User: The target is a DNA binding protein with this sequence: MCGSVAFTRNTPTKGNVMTAAEISKALRSLATEHRMRGNHHYGKALQSQSSIKWIESMGVEAMMSTIAAAQRSL

The starting minibinder is: DEEPTEEQKKIAADIILLLAVEYNNAKETGNEDRAEEIKIEGPQIIKEVRKSPSKIKEGIKKLERIAKMVPDKELREEAKRKLERWRAILSQ

In silico complex, binder last:
């Protein structure tokens, strides 16, 4: 991890788009972290196929926004 | 372009996450009517919140109604606090 050299303010991999694999990995990691911290409603939602597919139906930007919000909520 | 402020971007993202959490809670507690309402109305709420401050009141009213109908008390209270904060930010 480089302090300020590679860090971007909006934390995307390239522009504002993540791959499906990157999204899936981020959601699983965040769901686990929320459950470990006792945020069970958030952990459950981030692992829920129906919730995630619903967010996906609104587009990749909605999904990336959700990931950022879940990260801030830890 | 209506590029949102940092606060508006965070509010829009927080709304998406809150709706997803409430959607999942409604499904897990058997409130299928509420889950379907969130699934259908959520994208409209998100569109309104991202568009302009003048349309946000209608989006917030819809979110309030949905949040009050979720059976879990902790989620309702969390949603209420967030809505009050978001309204204050958006009304300034």
């Amino acid at each position: 991890m480089c302090g300020s050299v590679a860090f971007t303010r909006n934390t995307p991999t390239k522009g504002n788009v993540m791959t499906a694999a990157e999204i899936s990995k981020a959601l699983r990691s965040l769901a686990t972290e929320h459950r470990m911290r006792g945020n069970h409603h958030y952990g459950k939602a981030l692992q829920s196929q129906s919730s995630i597919k619903w967010i996906e139906s609104m587009g990749v930007e909605a999904m990336m926004s959700t990931i950022a919000a879940a990260q801030r909520s830890l | 372009d209506e590029e949102p402020t940092e606060e508006q971007k965070k509010i829009a993202a927080d709304i998406i996450l809150l709706l997803a959490v409430e959607y999942n809670n409604a499904k897990e507690t058997g409130n299928e009517d509420r889950a379907e309402e969130i699934k259908i109305e959520g994208p409209q709420i998100i569109k309104e919140v991202r568009k302009s401050p003048s349309k946000i009141k209608e989006g917030i009213k819809k979110l309030e109604r949905i949040a009050k109908m979720v059976p879990d008390k902790e989620l309702r209270e969390e949603a209420k606090r967030k809505l009050e904060r978001w309204r204050a930010i958006l009304s300034q």

Advisor: The structures and outcomes that follow all come from computational prediction, not from experiment.

User: Does I16S together with E78V improve binding to the target?

Advisor: No, predicted binding is far worse. In the starting binder, Ile16 on helix 1 rests against target Ala62, and Glu78 on helix 4 hydrogen-bonds to and packs against target Tyr42. Serine gives up hydrophobic bulk and valine a polar group. The mutant has no reliable pose, and either loss could be responsible.

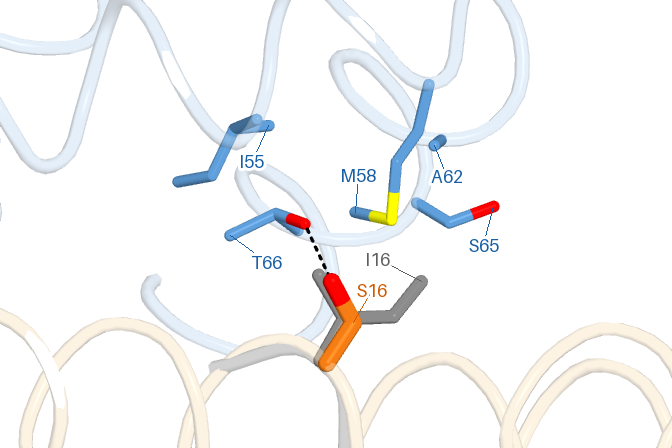
I16S near target Met58, Ala62 and Ser65, with the old side chain gray, the new one orange and target residues blue. Dashes in these pictures mark polar contacts in a single prediction; only those that persist from model to model count as bonds in the text.

User: With V21N and K39M, would the binder lose its grip?

Advisor: Yes, its predicted grip loosens greatly. Binder Val21 sits against target His41, Tyr42 and Ala45, while Lys39 on helix 2 lies on target Trp54 and makes a backbone hydrogen bond with it. Polar asparagine may suit valine's largely nonpolar site poorly, but without a dependable pose the two effects can't be separated.

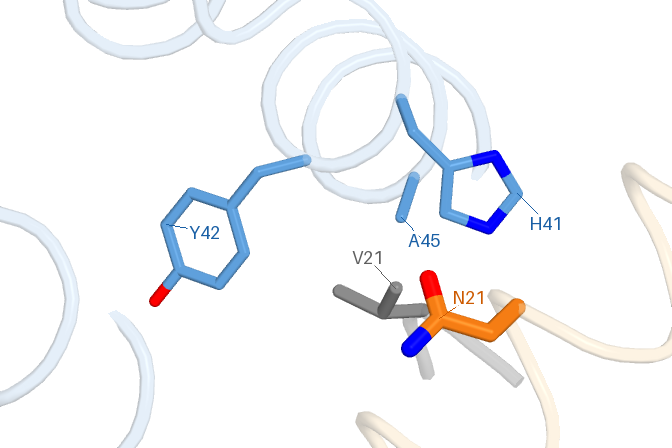
V21N beside target His41, Tyr42 and Ala45.

User: How do V21L and N25S look for binding?

Advisor: Poor; modelled binding deteriorates sharply. Binder Leu21 meets the same three target residues as valine, and Ser25 gives up only a glancing contact with target His41. Elsewhere, binder Asp72 and Leu75 lose His41, and Lys39 loses its hydrogen bond to target Trp54. The larger leucine may nudge the binder out of position, though it isn't tested alone.

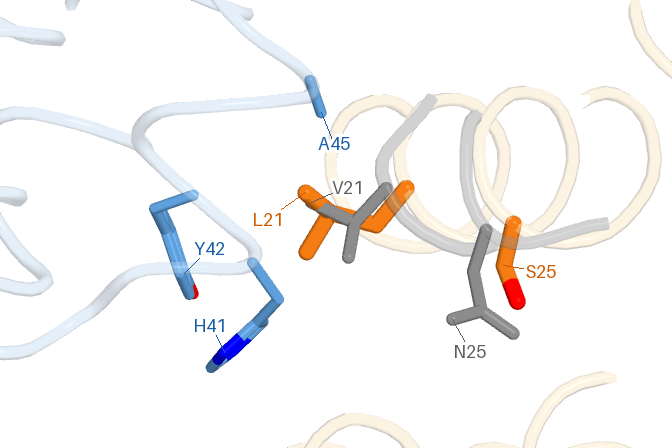
V21L and N25S with target His41, Tyr42 and Ala45.

User: Do K10Q and Y23L help or hurt?

Advisor: They help, by prediction, and this mutant becomes the parent sequence. Binder Gln10 still lies against target Arg72, though without the backbone hydrogen bond in this model. Leu23 trades tyrosine's contacts with target Ser50 and Ser51 for Trp54, and neighbouring Asn24 gains a backbone hydrogen bond to Ser51. Removing a positive charge beside arginine and putting leucine against an aromatic ring are both plausible gains.

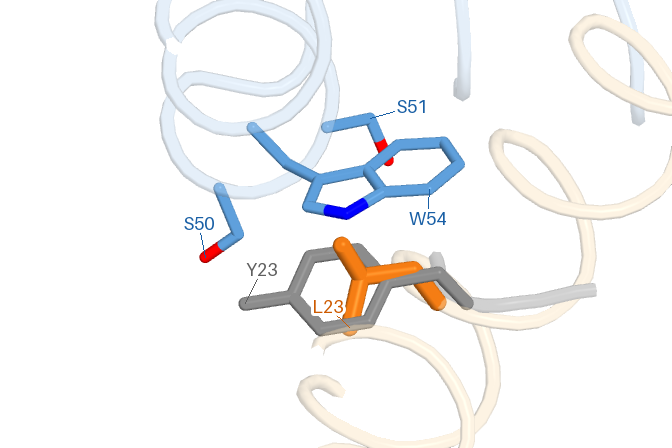
Y23L near target Ser50, Ser51 and Trp54.

User: Does P43R improve binding?

Advisor: Yes, predicted binding improves, so Arg43 joins the parent sequence. Binder Pro43, in helix 2, packed against target Trp54 and Met58. Arginine keeps Met58 and hydrogen-bonds to target Ser57, while binder Ile46 now contacts both Trp54 and Met58. The long side chain offers packing and a polar tip, and removing proline may also ease the helix.

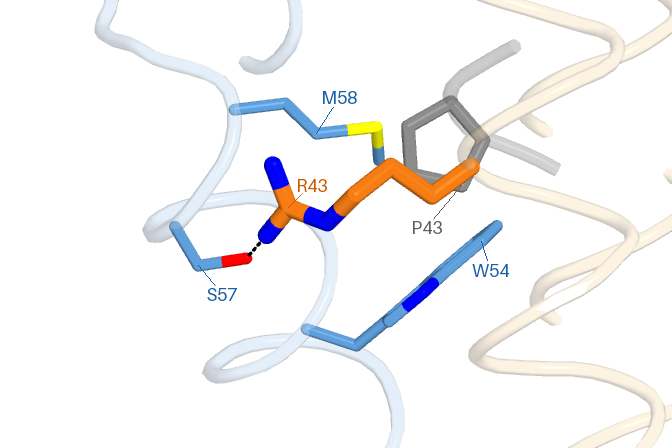
P43R with target Trp54, Ser57 and Met58.

User: Would A13V with E78K loosen the grip?

Advisor: No, the computed grip stays about the same, and the parent sequence stands. Binder Val13 touches target Ser65 just as alanine did. Lys78 loses glutamate's hydrogen bond and packing with target Tyr42, so those contacts appear dispensable, unless valine makes up for them.

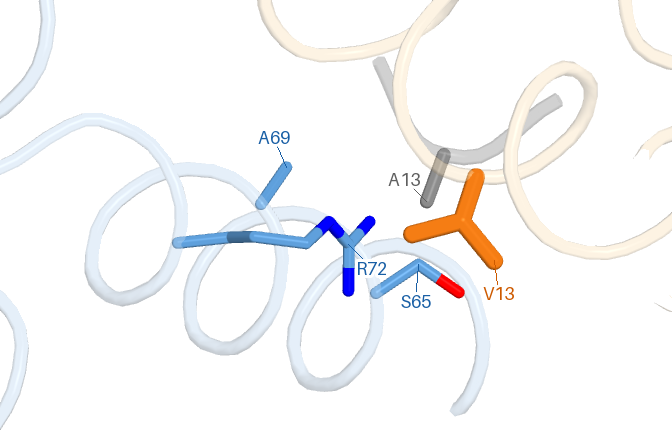
A13V near target Ser65, Ala69 and Arg72.

User: How does D14Y look?

Advisor: Poor, with a large drop in predicted binding. Binder Asp14 on helix 1 forms a salt bridge with target Arg72. Uncharged tyrosine can't replace it and only grazes target Tyr42 and Ala69. Binder Gln10 also loses its backbone hydrogen bond to Arg72, which is present again in the parent's model. This single mutation suggests that the charge pair is an anchor.

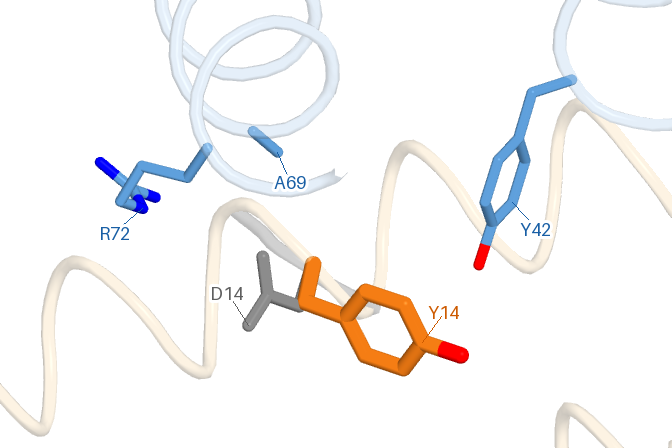
D14Y with target Tyr42, Ala69 and Arg72.

User: Do A20Y and K39S help or hurt?

Advisor: They hurt predicted binding badly. In the parent, binder Ala20 touches target Ile55 and makes a backbone hydrogen bond with Ser51. Tyr20 lies against target Trp54 instead, while short Ser39 no longer reaches that ring. Binder Leu23 also loses Trp54, and Asn24 loses target Ser48. The bulky tyrosine may displace its neighbours, but losing lysine could matter as much.

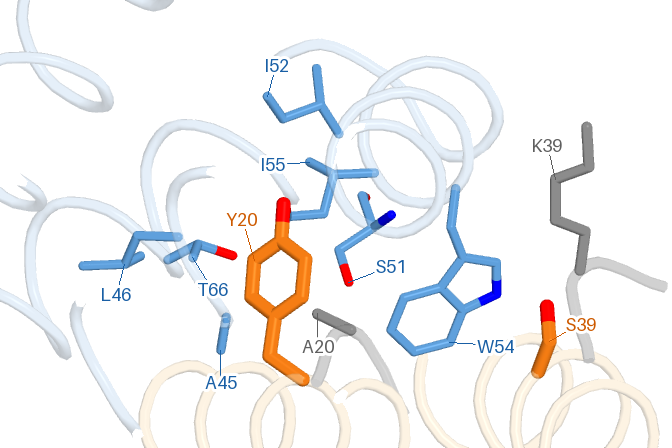
A20Y and K39S around target Ser51, Trp54 and Ile55.

User: Do E28L and E78D improve binding?

Advisor: No, they make predicted binding worse. Binder Glu28 on helix 1 forms a salt bridge with target Lys44, whereas leucine finds no lasting partner. Asp78 keeps both the hydrogen bond and the packing with target Tyr42. The broken charge pair is the likelier cause, although binder Ile46 also slips off target Trp54.

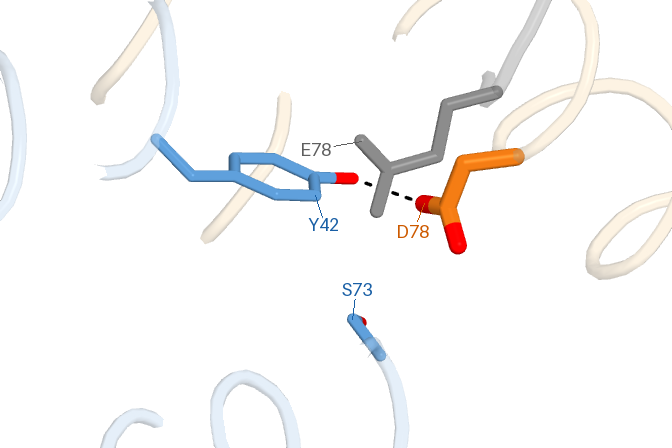
E78D near target Tyr42 and Ser73, with the old binder laid onto the new pose.

User: Would K39E with E78D cost the binder some grip?

Advisor: Yes, the modelled grip loosens. Binder Glu39 keeps lysine's contacts with target Trp54, and Asp78 keeps those with target Tyr42. Further along, binder Ile46 loses Trp54 and Arg50 loses its salt bridge with target Glu61. Reversing the charge may shift helix 2, but E78D appears in both weaker mutants that shed the Ile46 contact, so it may contribute.

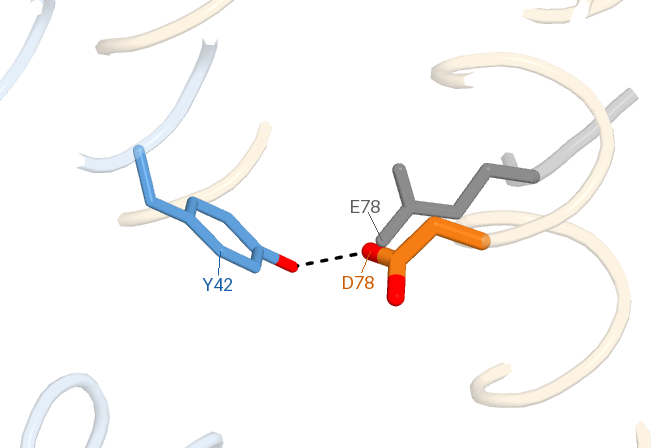
E78D beside target Tyr42.

User: How does I38V look for binding?

Advisor: Poor; predicted binding declines. Binder residue 38, on helix 2, only brushes target Trp54 as either isoleucine or valine, and binder Asp72 even gains packing against target His41. The contacts don't explain this result.

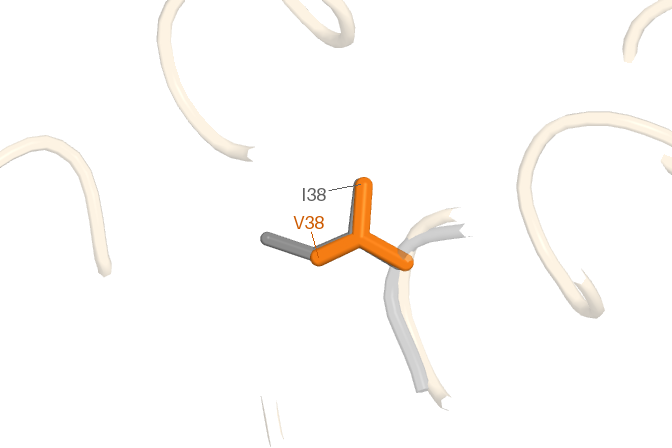
I38V, with no target residue close enough to be drawn.

User: Does A20P help or hurt?

Advisor: It hurts greatly in the prediction. Binder Pro20 keeps alanine's contacts with target Ser51 and Ile55, but binder Ala13 loses target Ser65 and Glu78 loses target Tyr42. Proline lacks the amide hydrogen that a helix needs, so it probably distorts helix 1, which carries much of the interface.

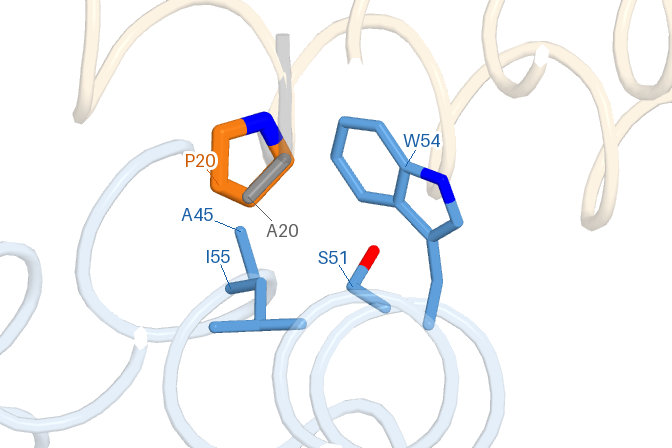
A20P among target Ala45, Ser51, Trp54 and Ile55.

User: Do L23F and E28A improve binding?

Advisor: No, computed binding is worse. Binder Phe23 keeps target Trp54 and adds Ser50 and Ser51, but binder Asn24 and Lys39 lose their backbone hydrogen bonds to Ser51 and Trp54, respectively. Ala28 drops the salt bridge with target Lys44. Both mutants lacking that bridge fare worse, which suggests it matters, though crowding by phenylalanine could also count.

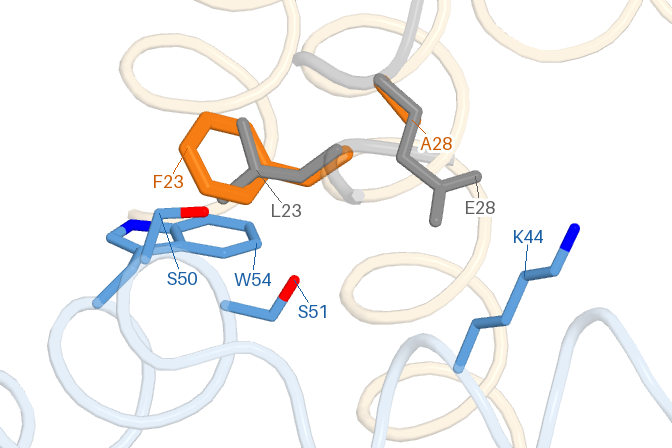
L23F and E28A with target Lys44, Ser50, Ser51 and Trp54.

User: With A13Q and L63F, would the binder lose its grip?

Advisor: No, its predicted grip tightens, and both mutations enter the parent sequence. Binder Gln13 keeps alanine's contact with target Ser65 and is long enough to hydrogen-bond to target Arg72. Residue 63, on binder helix 3, has no stable target contact before or after. The new bond is the visible gain, but phenylalanine could contribute through the fold.

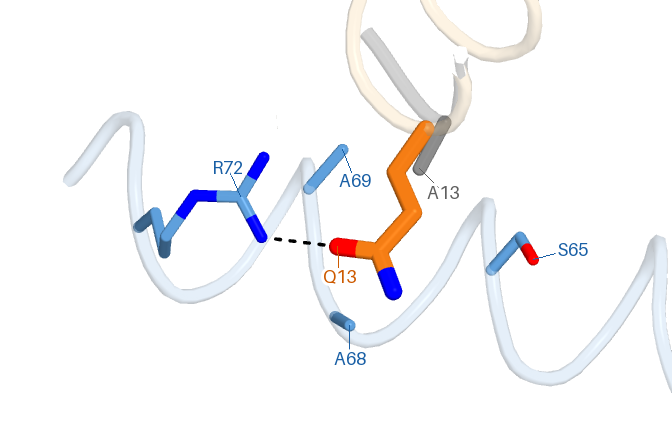
A13Q near target Ser65, Ala68, Ala69 and Arg72.

User: How does Q13E look?

Advisor: Unremarkable, with predicted binding essentially unchanged, so glutamine stays. Binder Glu13 still touches target Ser65 and turns the hydrogen bond with target Arg72 into a salt bridge. Binder Asp14 already pairs with that arginine, which may be why a second negative charge adds little.

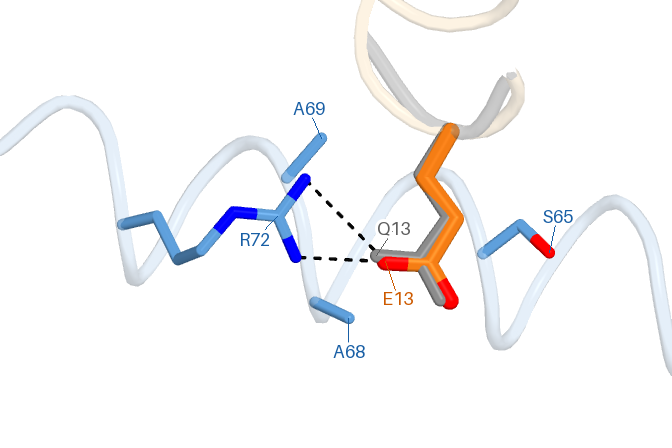
Q13E near target Ser65, Ala68, Ala69 and Arg72.

User: Do V21H and K39L help or hurt?

Advisor: They hurt predicted binding severely, and no trustworthy pose emerges. Histidine puts a larger, polar ring where binder Val21 fits against target His41, Tyr42 and Ala45, and leucine replaces the lysine lying on target Trp54. Every Val21 substitution so far fares badly, hinting at a tight nonpolar site, but each comes with a second mutation.

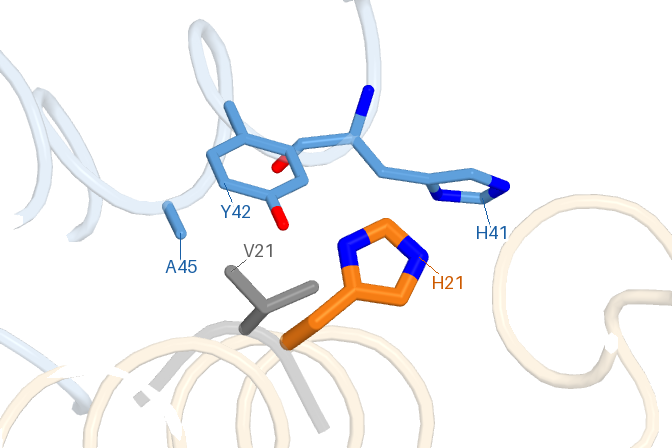
V21H beside target His41, Tyr42 and Ala45, with the mutant laid onto the parent's pose.

User: Does A20L improve binding?

Advisor: No, it's roughly neutral in the prediction, and alanine stays. Binder Leu20 keeps target Ile55 and packs against Ala45, Ser51 and Ile52, but lacks alanine's backbone hydrogen bond to Ser51. Binder Asn24 and Lys27 rearrange their contacts nearby. The site evidently has room for a flexible aliphatic side chain, with the added packing perhaps offset by those shifts.

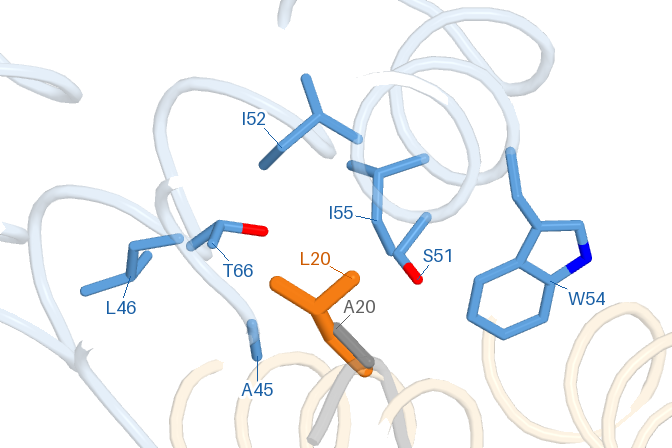
A20L among target Ala45, Ser51, Ile52 and Ile55.

User: Which design is best overall?

Advisor: The one carrying K10Q, A13Q, Y23L, P43R and L63F, which has a confidently modelled interface and is predicted to bind far better than the start: DEEPTEEQKQIAQDIILLLAVELNNAKETGNEDRAEEIKIEGRQIIKEVRKSPSKIKEGIKKFERIAKMVPDKELREEAKRKLERWRAILSQ

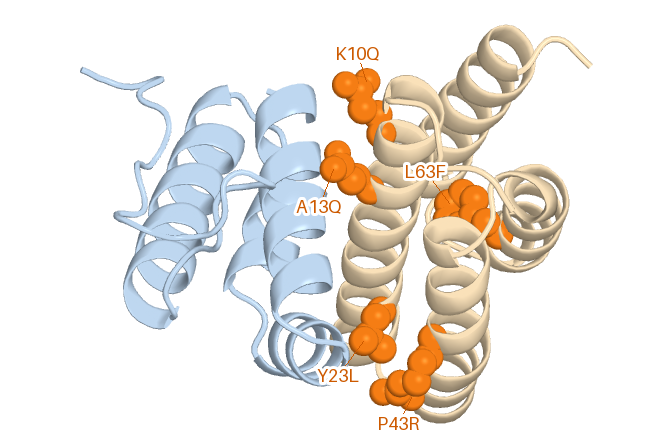
The final complex, with the target pale blue, the binder pale orange and side chains that differ from the start as orange spheres.

User: What does this target want from a binder?

Advisor: The predictions favor an unbroken helix 1 with a nonpolar middle. Binder Leu17 lies on target Tyr42, Ala69 and Ala70, Val21 fits against His41, Tyr42 and Ala45, and Leu19 and Leu23 meet Trp54. Binder position 20 accepts alanine or leucine.

Polar groups flank that patch. Target Arg72 is best served by binder Asp14, with Gln10 and either glutamine or glutamate at 13. Target Lys44 pairs with binder Glu28, and binder Asn24 hydrogen-bonds to target Ser48 and Ser51. On helix 2, the predictions favor long side chains: Lys39 and Ile46 against target Trp54, Arg43 reaching Ser57 and Met58, and Arg50 pairing with Glu61.

They argue against proline at binder position 20, trimming Ile38 and replacing Asp14 with tyrosine. Less certainly, since the evidence comes from paired mutations, they also argue against serine at 16, tyrosine at 20, larger or polar residues at 21, and giving up Glu28 or Lys39.